# Tuning a nanobody against an Acinetobacter N-acetyltransferase

The starting design is a 120-residue nanobody that rests mainly on β-strands of its target, an N-acetyltransferase from Acinetobacter, using its three CDR loops and part of its framework. No experimental measurements are involved: all structures and binding effects here are computational predictions.

Target sequence: MKEKSMEVQHYENDQRGAFIIPENGERLGELTYVWQGEDKFAIDHTWVSPAARGRGVARELLDAAVAYAREKQVKIIPVCSYVATMFQREKSFADVAV

Starting nanobody: EVQLAESGGGLVEPGGSLRLSCAASGRTSSIYAMGWGRQAPGKQRELVATINRYDLIYYVDSVKGRFTISRDNAKNTVYLQMNSLKPEDTAVYYCNAIYYDDGGDVVQSWGQGTQVTVSS

The two are predicted to dock like this:
Amino acid sequence: MKEKSMEVQHYENDQRGAFIIPENGERLGELTYVWQGEDKFAIDHTWVSPAARGRGVARELLDAAVAYAREKQVKIIPVCSYVATMFQREKSFADVAV
Amino acid sequence: EVQLAESGGGLVEPGGSLRLSCAASGRTSSIYAMGWGRQAPGKQRELVATINRYDLIYYVDSVKGRFTISRDNAKNTVYLQMNSLKPEDTAVYYCNAIYYDDGGDVVQSWGQGTQVTVSS
Repeated sequence: MKEKSMEVQHYENDQRGAFIIPENGERLGELTYVWQGEDKFAIDHTWVSPAARGRGVARELLDAAVAYAREKQVKIIPVCSYVATMFQREKSFADVAV
Repeated sequence: EVQLAESGGGLVEPGGSLRLSCAASGRTSSIYAMGWGRQAPGKQRELVATINRYDLIYYVDSVKGRFTISRDNAKNTVYLQMNSLKPEDTAVYYCNAIYYDDGGDVVQSWGQGTQVTVSS
């Protein structure tokens, strides 16, 4: 039985931000972005630890970034290939896609 | 590979300060991020602070405002300044590096750890 334990942490400075999923002191994965003006940010890097592959880490990170974009009423430039692929596949991201 | 050497642990009174250092060697040009985790007896290891190659910094909530991570890129060294120490900060502190191997995969390395004890 799995616990509900994948906790996404979010932090940023004036130019860049990241979403991470820590577990037992390790980072299972990380999604980073850079602000491009006030109205959009570019997700330029997403990585998942090889040991955490298959656990939905990249999707949890993307969902968190999308929720943040919606809250801020900004758009996402999908520079990293994972995010670009997901935006192409799922119409539900259309409101934040550039 | 990346090798990590920690120093600076010790015994300190509550309210005191310590500064930890961690020097990286080996494939240091491939390092994406460095930081610190800690493990108290009977607890799971937790991520404490990290700094990535873009100087984006993370702190766990329990240390915000008390701990400061910094780095000297010329020396491939990361520091953790720990102020206003509390007994609950007692743990083995491990340096961490996240770097890319030859195939482009993410690898996480840990040092051997340094003991920090906060006791009255």

Residues are numbered sequentially along each chain, without an antibody numbering scheme.

In CDR2, the nanobody's Tyr54, Leu56 and Tyr58 cover a patch around target Tyr11 and Arg16. CDR3 lies across target Arg27, His45 and Trp47, while Tyr32 in CDR1 hydrogen-bonds to target Glu30. Framework residues Arg45, Leu47 and Trp110 surround target Gly25 and its neighbours.

Each mutant is built from, and compared with, the best design so far, called the current lead. All replacements are in the nanobody.

## CDR2 and CDR3 on the target's strands

The first mutant combines Y54K and I98N. Tyr54 rests against target Arg16, and Ile98 against target Arg27 and Trp47. The result is a large predicted loss, with no reliable binding position. Lysine would bring a positive charge near an arginine, and asparagine would put a polar group by an aromatic ring. Either could be responsible, and the starting design remains the current lead.

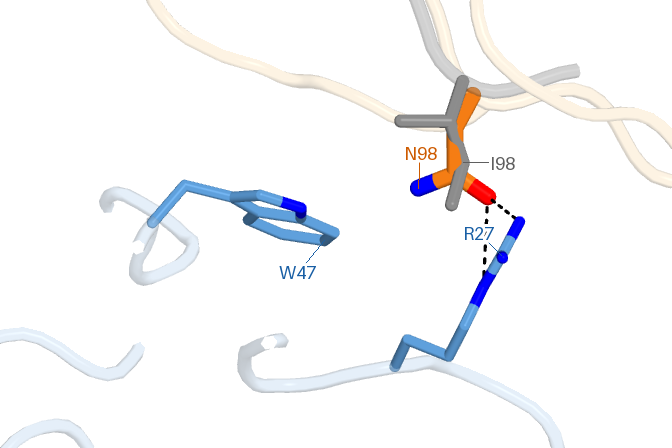
I98N beside target Arg27 and Trp47, with the old side chain in gray, the new one in orange and the target's residues in blue. These views use one predicted model apiece and draw its polar contacts as dashes; only those that persist from model to model count as bonds in the text.

I98A and V106I change two CDR3 residues that both touch target Trp47. This mutant is expected to be a stronger binder and becomes the current lead. Ala98 only grazes target Arg27, while Ile106 keeps the Trp47 contact. The nanobody's Asn96 gains a hydrogen bond to target Arg27 and its Val107 meets target Pro50, although its Tyr100 loses a hydrogen bond to target His45. Shrinking one side chain while enlarging the other may let the loop settle better.

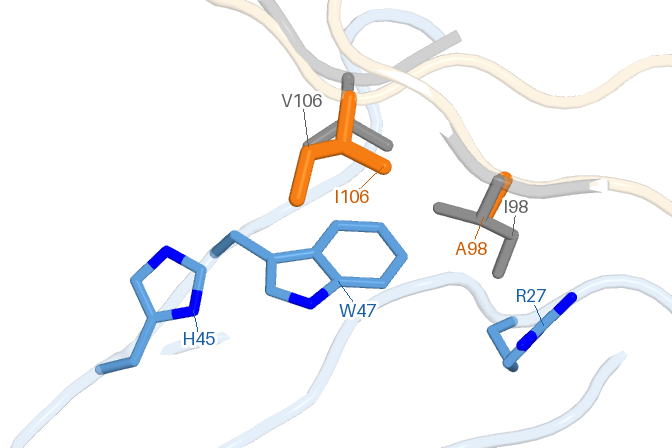
V106I and I98A with target Arg27, His45 and Trp47.

## CDR2 around target Tyr11

L56V shortens a leucine that lies against target Tyr11, Glu12, Arg16, Gly17 and Ala18. The replacement is expected to hurt and is dropped. Valine no longer reaches target Glu12 or Ala18. The nanobody gains backbone hydrogen bonds to target Asn13 and recovers the bond to target His45, but these apparently cannot make up for the poorer fit. Extra hydrogen bonds do not guarantee a better design.

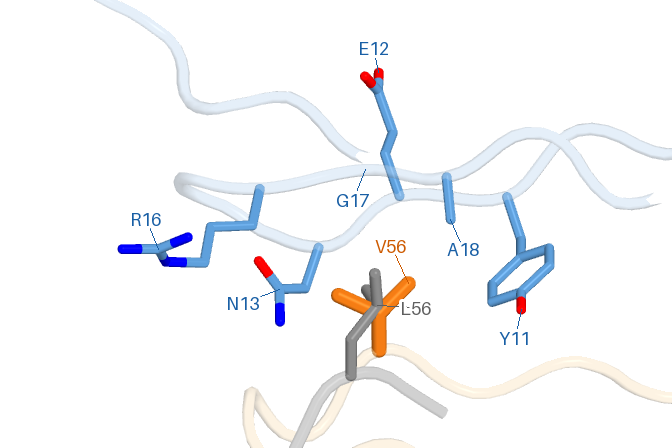
L56V among target Tyr11, Glu12, Asn13, Arg16, Gly17 and Ala18.

The next mutant carries I57F, A97G, Y100M and I106P. Ile57 brushes target Tyr11, Ala97 has no stable contact, Tyr100 grazes target His45, and Ile106 sits on target Trp47. The predicted effect is strongly negative, and no dependable complex emerges. Glycine loosens a backbone and proline constrains it, so CDR3 may change shape, though no single replacement can be blamed. None is kept.

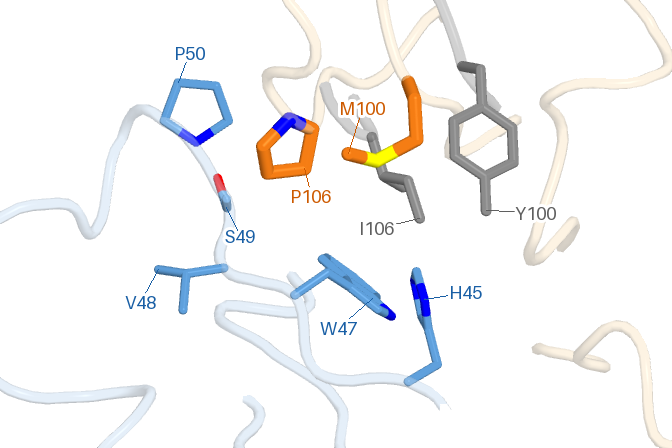
I106P and Y100M near target His45, Trp47 and Pro50.

L56F puts an aromatic ring in place of the leucine between target Tyr11 and Arg16. The mutant is expected to be a much weaker binder and is set aside. Its placement on the target is uncertain. Phenylalanine is hydrophobic too, so the likely problem is a ring too bulky and rigid for this spot.

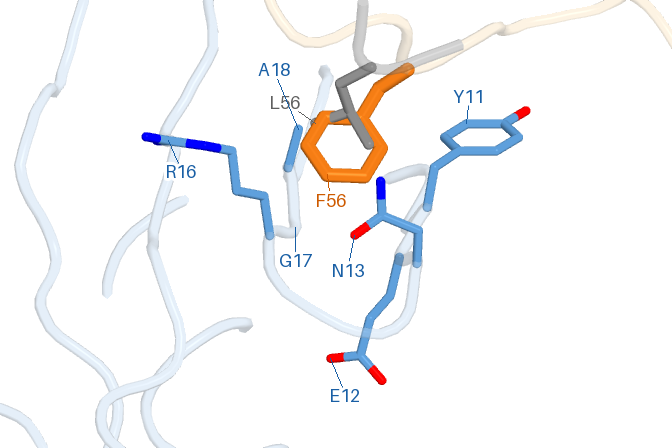
L56F with target Tyr11, Glu12, Arg16, Gly17 and Ala18.

L56I alters the same leucine, while Y100T replaces the tyrosine that grazes target His45. Together they bring a large predicted loss, with no well-defined complex, and both are discarded. Isoleucine matches leucine in size but branches closer to the backbone, as valine does. That could spoil the fit, although Y100T may contribute.

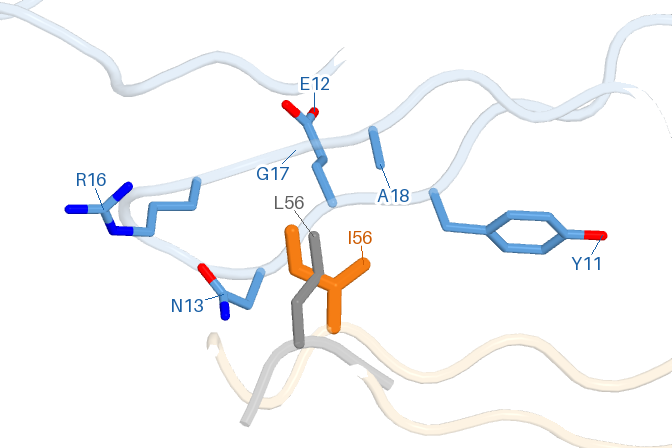
L56I beside target Tyr11, Arg16, Gly17 and Ala18.

L56M, I57V, A97K and V107T come as a group. Leu56 occupies its patch, Ile57 brushes target Tyr11, Ala97 has no lasting partner, and Val107 touches target Pro50. The combination is expected to hurt, so the current lead stands. Met56 keeps most of leucine's contacts but misses target Glu12, Val57 still brushes Tyr11, and neither Lys97 nor Thr107 holds a contact. The nanobody's Gln108 gains a hydrogen bond to target Arg27, while its Arg45 stops packing against target Gly25. Looser packing is a plausible cause.

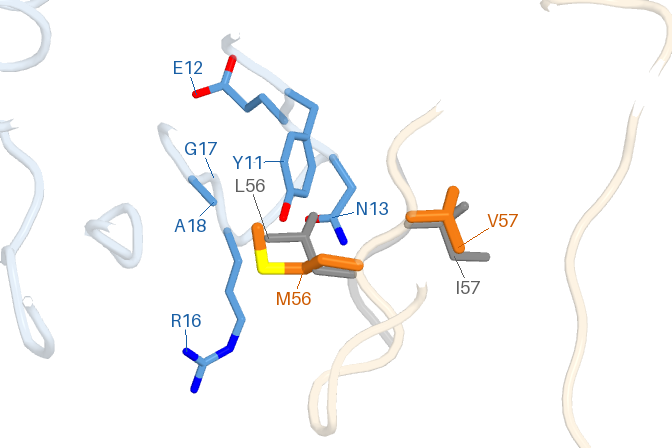
L56M and I57V near target Tyr11, Glu12, Arg16 and Ala18.

## Polar and outlying positions in CDR3 and CDR2

N96Q, Y100R, D101N and Q108E all fall in CDR3. Asn96 hydrogen-bonds to target Arg27, Tyr100 grazes target His45, and Asp101 has no stable contact. Gln108 lies against target Glu26 and bonds to the backbone of target Arg27. The predicted effect is positive, and all four enter the current lead.

The longer Gln96 keeps its bond to target Arg27 and also reaches the backbone of target Gly25. Glu108 retains its bond to the Arg27 backbone and adds a salt bridge to that side chain, while Arg100 and Asn101 do little directly. There are costs: Glu108 sits near the like-charged target Glu26, the nanobody's Trp110 loses its hydrogen bond to that residue, and packing at target Gln9 and Gly25 thins. A firmer hold around target Arg27 probably outweighs them.

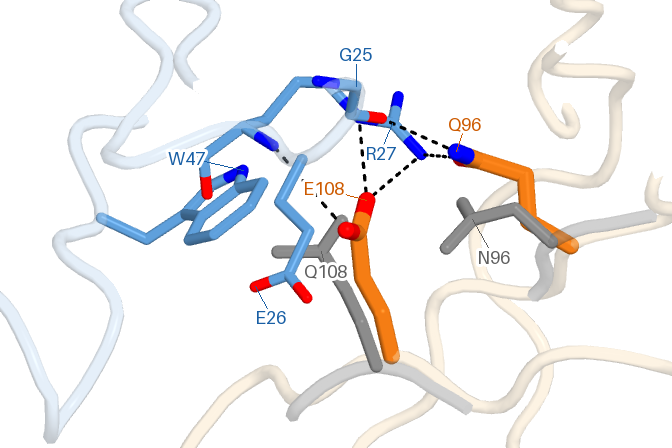
Q108E and N96Q with target Gly25, Glu26, Arg27 and Trp47.

N52D adds a negative charge at a CDR2 position with no steady target contact. It gives a predicted gain and is carried forward. Asp52 makes no steady contact either, but the nanobody's Trp110 regains its hydrogen bond to target Glu26. The local contacts do not explain the gain, which may be indirect.

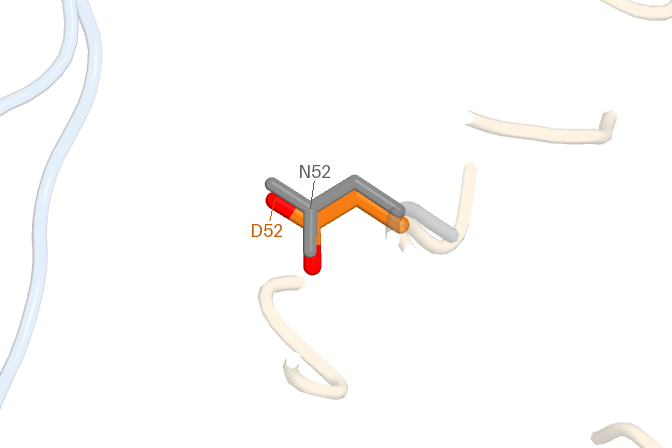
N52D, with no target residue close enough to be drawn.

I57V is now paired with D105P. Ile57 brushes target Tyr11, while Asp105 touches target Pro50 and forms a salt bridge with target Arg53. Predicted binding is essentially unchanged, and the current lead stays. Pro105 keeps the Pro50 contact, but the salt bridge goes, as does packing by the nanobody's Leu47 on target Arg27 and its Val107 on target Pro50. That bridge seems dispensable here.

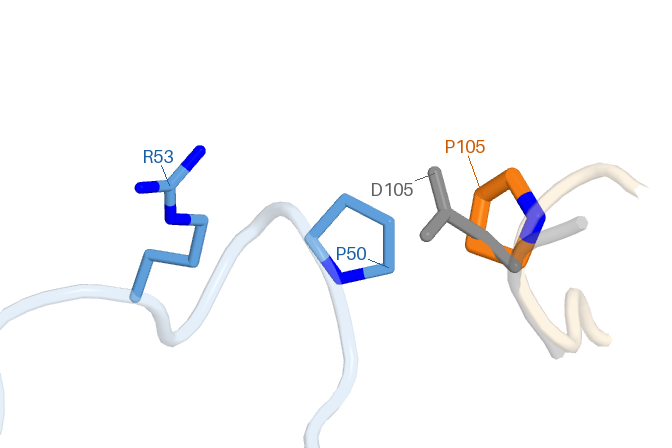
D105P next to target Pro50 and Arg53.

Y99F removes a hydroxyl from a residue without a stable contact, and V107T adds one where valine touches target Pro50. The pair is expected to help and joins the current lead. Neither new side chain holds on to the target, but their neighbours do: Arg100 forms a salt bridge with target Glu30, Asp105 hydrogen-bonds to target Trp47, and Ile106 reaches target Arg27. Some packing at target Ile20, Arg27 and Glu30 is lost elsewhere. The likely explanation is a shift in how CDR3 sits.

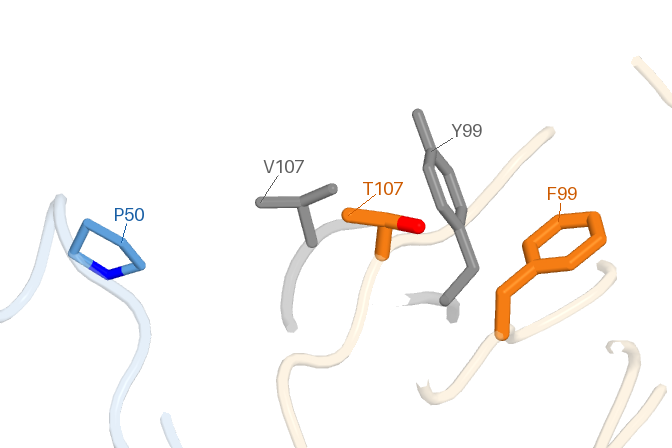
V107T and Y99F, shown with target Pro50.

## Contacts with target Arg16, Arg27 and Glu30

Another mutant combines Y54K, Q96D, R100Y and I106V. Tyr54 rests on target Arg16, Gln96 bonds to target Gly25 and Arg27, Arg100 pairs with target Glu30, and Ile106 spans target Arg27, Glu30 and Trp47. It is expected to be a weaker binder and is not retained. Lys54 still touches target Arg16, and Asp52 and Asp96 form salt bridges with target Arg16 and Arg27, respectively. However, Asp96 misses target Gly25, Tyr100 exchanges the Glu30 bridge for contact with target His45, and Val106 touches only target Trp47. The new charge pairs apparently do not repay CDR3's reduced reach.

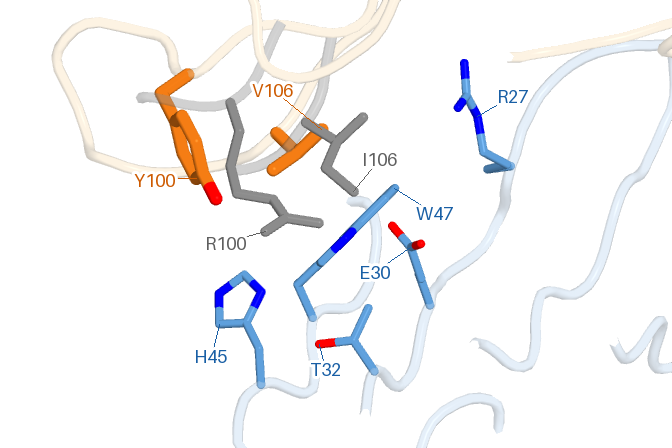
I106V and R100Y with target Arg27, Glu30, His45 and Trp47.

Y32M and Y54T replace the tyrosines that hydrogen-bond to target Glu30 and rest on target Arg16, respectively. A large predicted loss follows, without a trustworthy binding arrangement, and neither is kept. Methionine cannot supply the hydroxyl's bond and threonine offers less surface, but their effects cannot be separated.

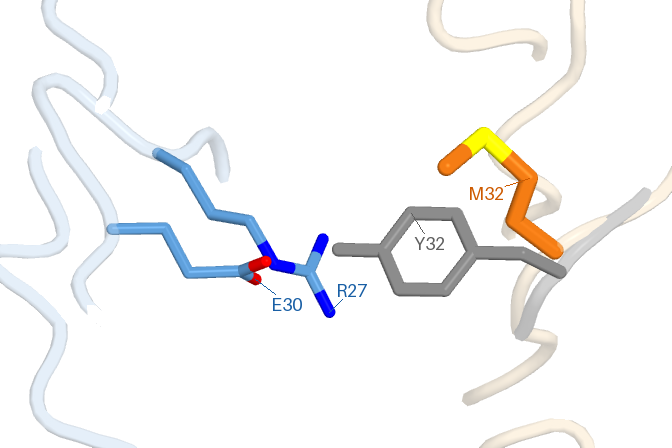
Y32M near target Arg27 and Glu30, with the mutant laid onto the earlier design's pose.

R100K exchanges the arginine paired with target Glu30 for lysine. The predicted effect is neutral, leaving the current lead in place. Lys100 preserves the salt bridge, and the nanobody's Tyr32 regains packing against target Glu30. Either positive side chain seems able to do this job.

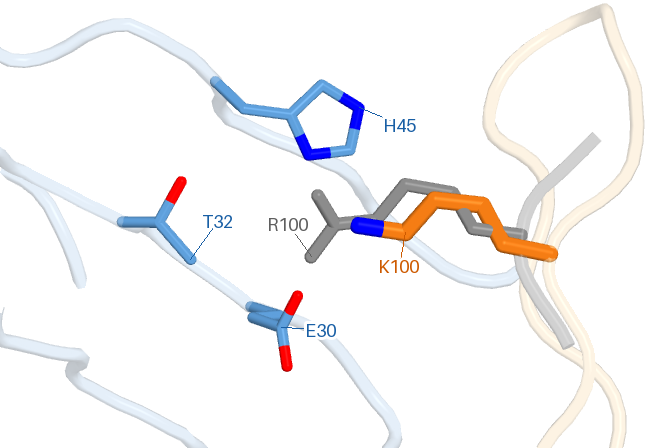
R100K with target Glu30, Thr32 and His45.

L56E and D105Y alter the leucine on the patch around target Tyr11 and the aspartate bonded to target Trp47. This mutant is expected to be a far weaker binder and is dropped. No convincing complex forms in the prediction. A charge in leucine's packing site could be costly, as could the loss of aspartate's bond.

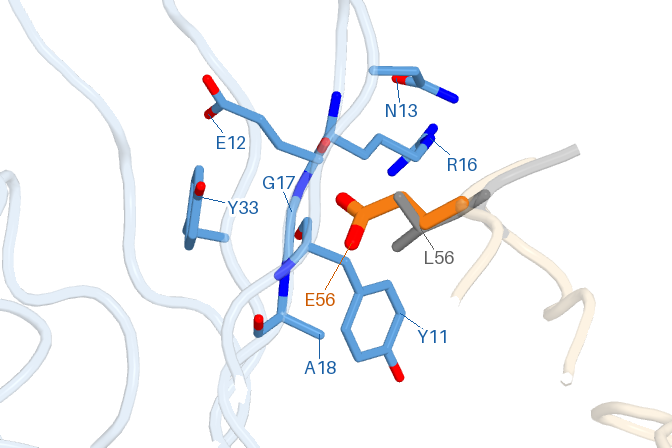
L56E among target Tyr11, Glu12, Arg16 and Gly17, with the mutant laid onto the earlier design's pose.

Y54N and R100H change the residues that touch target Arg16 and pair with target Glu30. They are expected to make little difference and are not adopted. Asn54 still touches Arg16, while His100 gives up the salt bridge and leans on target Trp47. The nanobody loses hydrogen bonds to target Asn24 and Trp47, but its Thr50 gains one to target Arg27, and packing grows at target Ile20 and Glu30. These changes may offset one another, so neither original side chain appears essential.

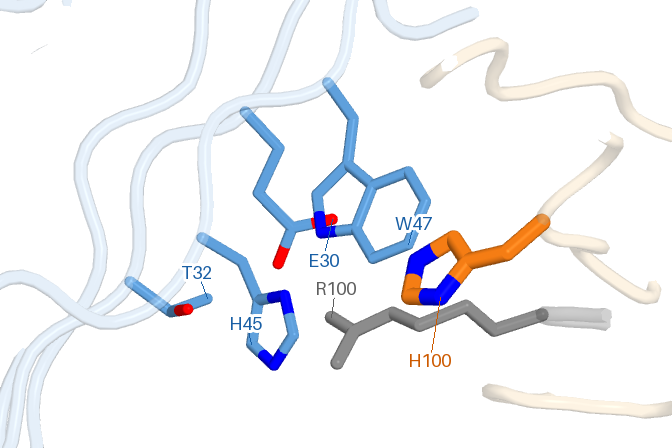
R100H beside target Glu30, Thr32, His45 and Trp47.

## The Tyr11 patch and the Gly25 turn

L56E now appears alone, replacing the contact with target Tyr11, Glu12, Arg16 and Gly17. The predicted effect is strongly negative, again without a reliable placement, and the leucine stays. This replacement is therefore enough to cause a large loss without D105Y. Although target Arg16 is close, partly burying a carboxylate near target Glu12 probably costs more than any charge pairing returns.

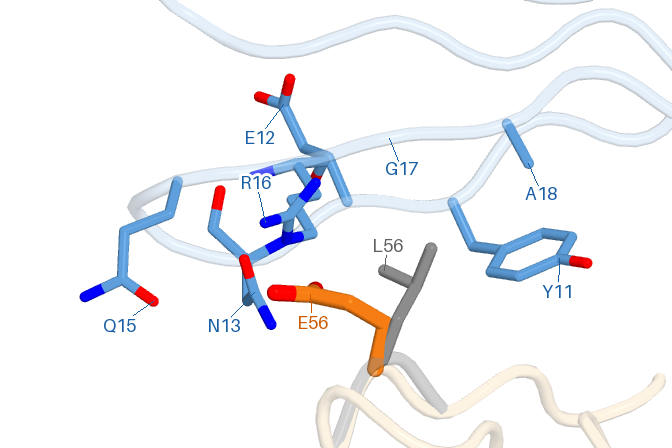
L56E near target Tyr11, Glu12, Gln15 and Arg16, with the mutant laid onto the earlier design's pose.

Q96W replaces the glutamine that bonds to target Arg27 and the backbone of target Gly25. It is expected to hurt badly and is rejected. The nanobody finds no clear position on the target. Tryptophan probably crowds the site, and it cannot reproduce an amide's ability to both donate and accept hydrogen bonds.

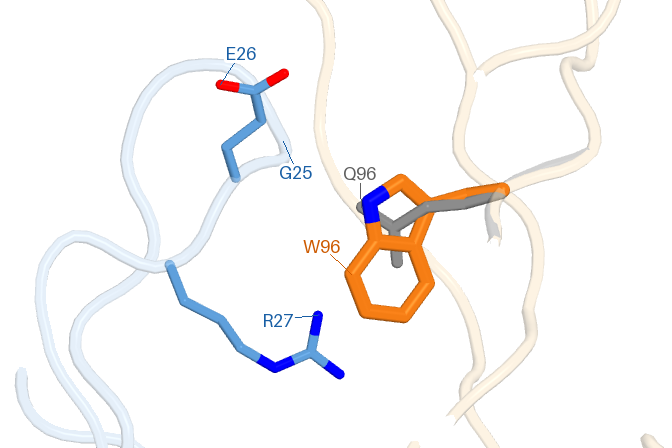
Q96W beside target Gly25, Glu26 and Arg27, with the mutant laid onto the earlier design's pose.

T50N and Y54I change a threonine that grazes target Arg27 and the tyrosine on target Arg16. The outcome is a large predicted loss, and the current lead is retained. Asn50 gains a hydrogen bond to target Arg27, and Ile54 still touches target Arg16. However, the nanobody's Gln96 loses its own bond to Arg27, and its Leu56 loses contact with Arg16. The new residues may disturb established contacts, though their separate roles are unknown.

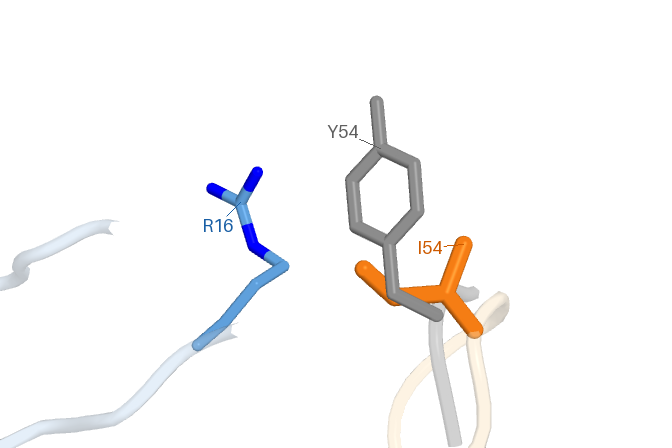
Y54I against target Arg16.

## What this target wants from a binder

The best design overall carries N52D, N96Q, I98A, Y99F, Y100R, D101N, V106I, V107T and Q108E. It is expected to be a much stronger binder than the starting design, and its interface is predicted with confidence.

Final nanobody: EVQLAESGGGLVEPGGSLRLSCAASGRTSSIYAMGWGRQAPGKQRELVATIDRYDLIYYVDSVKGRFTISRDNAKNTVYLQMNSLKPEDTAVYYCQAAFRNDGGDITESWGQGTQVTVSS

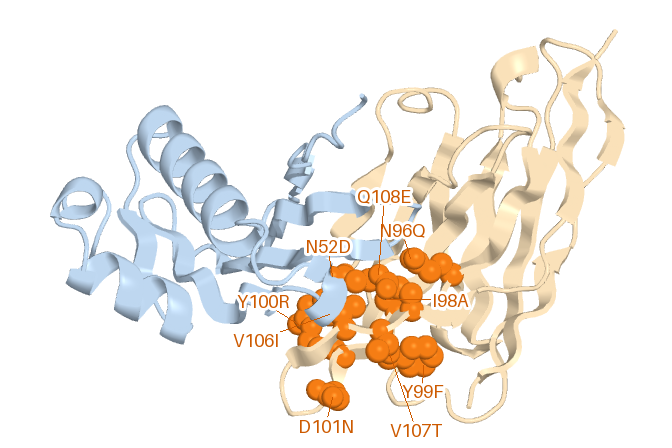
The final complex, with the target in pale blue, the nanobody in pale orange and side chains that differ from the start as orange spheres.

In CDR2, the predictions favor leucine at position 56, against target Tyr11, Glu12, Arg16 and Gly17. Smaller, aromatic and acidic replacements each give a predicted loss alone, and mutants containing isoleucine or methionine there also fall behind. Tyr54 and Tyr58 flank this leucine, although asparagine at 54 is tolerated alongside R100H.

In CDR3, they favor polar partners for target Arg27: Gln96, which also reaches target Gly25, and Glu108, which supplies the opposite charge. They also favor hydrophobic Ile106 on target Trp47, together with a small Ala98. These residues arrive in groups, so their individual shares remain uncertain. Arginine and lysine serve equally at position 100, opposite target Glu30.

The nanobody's Tyr32 and Asp105 add hydrogen bonds to target Glu30 and Trp47, while framework Arg45, Leu47 and Trp110 hold the target's turn from Asn24 to Glu26. The predictions argue against bulk at position 96, bulk or negative charge at 56, and new polar contacts that come at the expense of the established fit.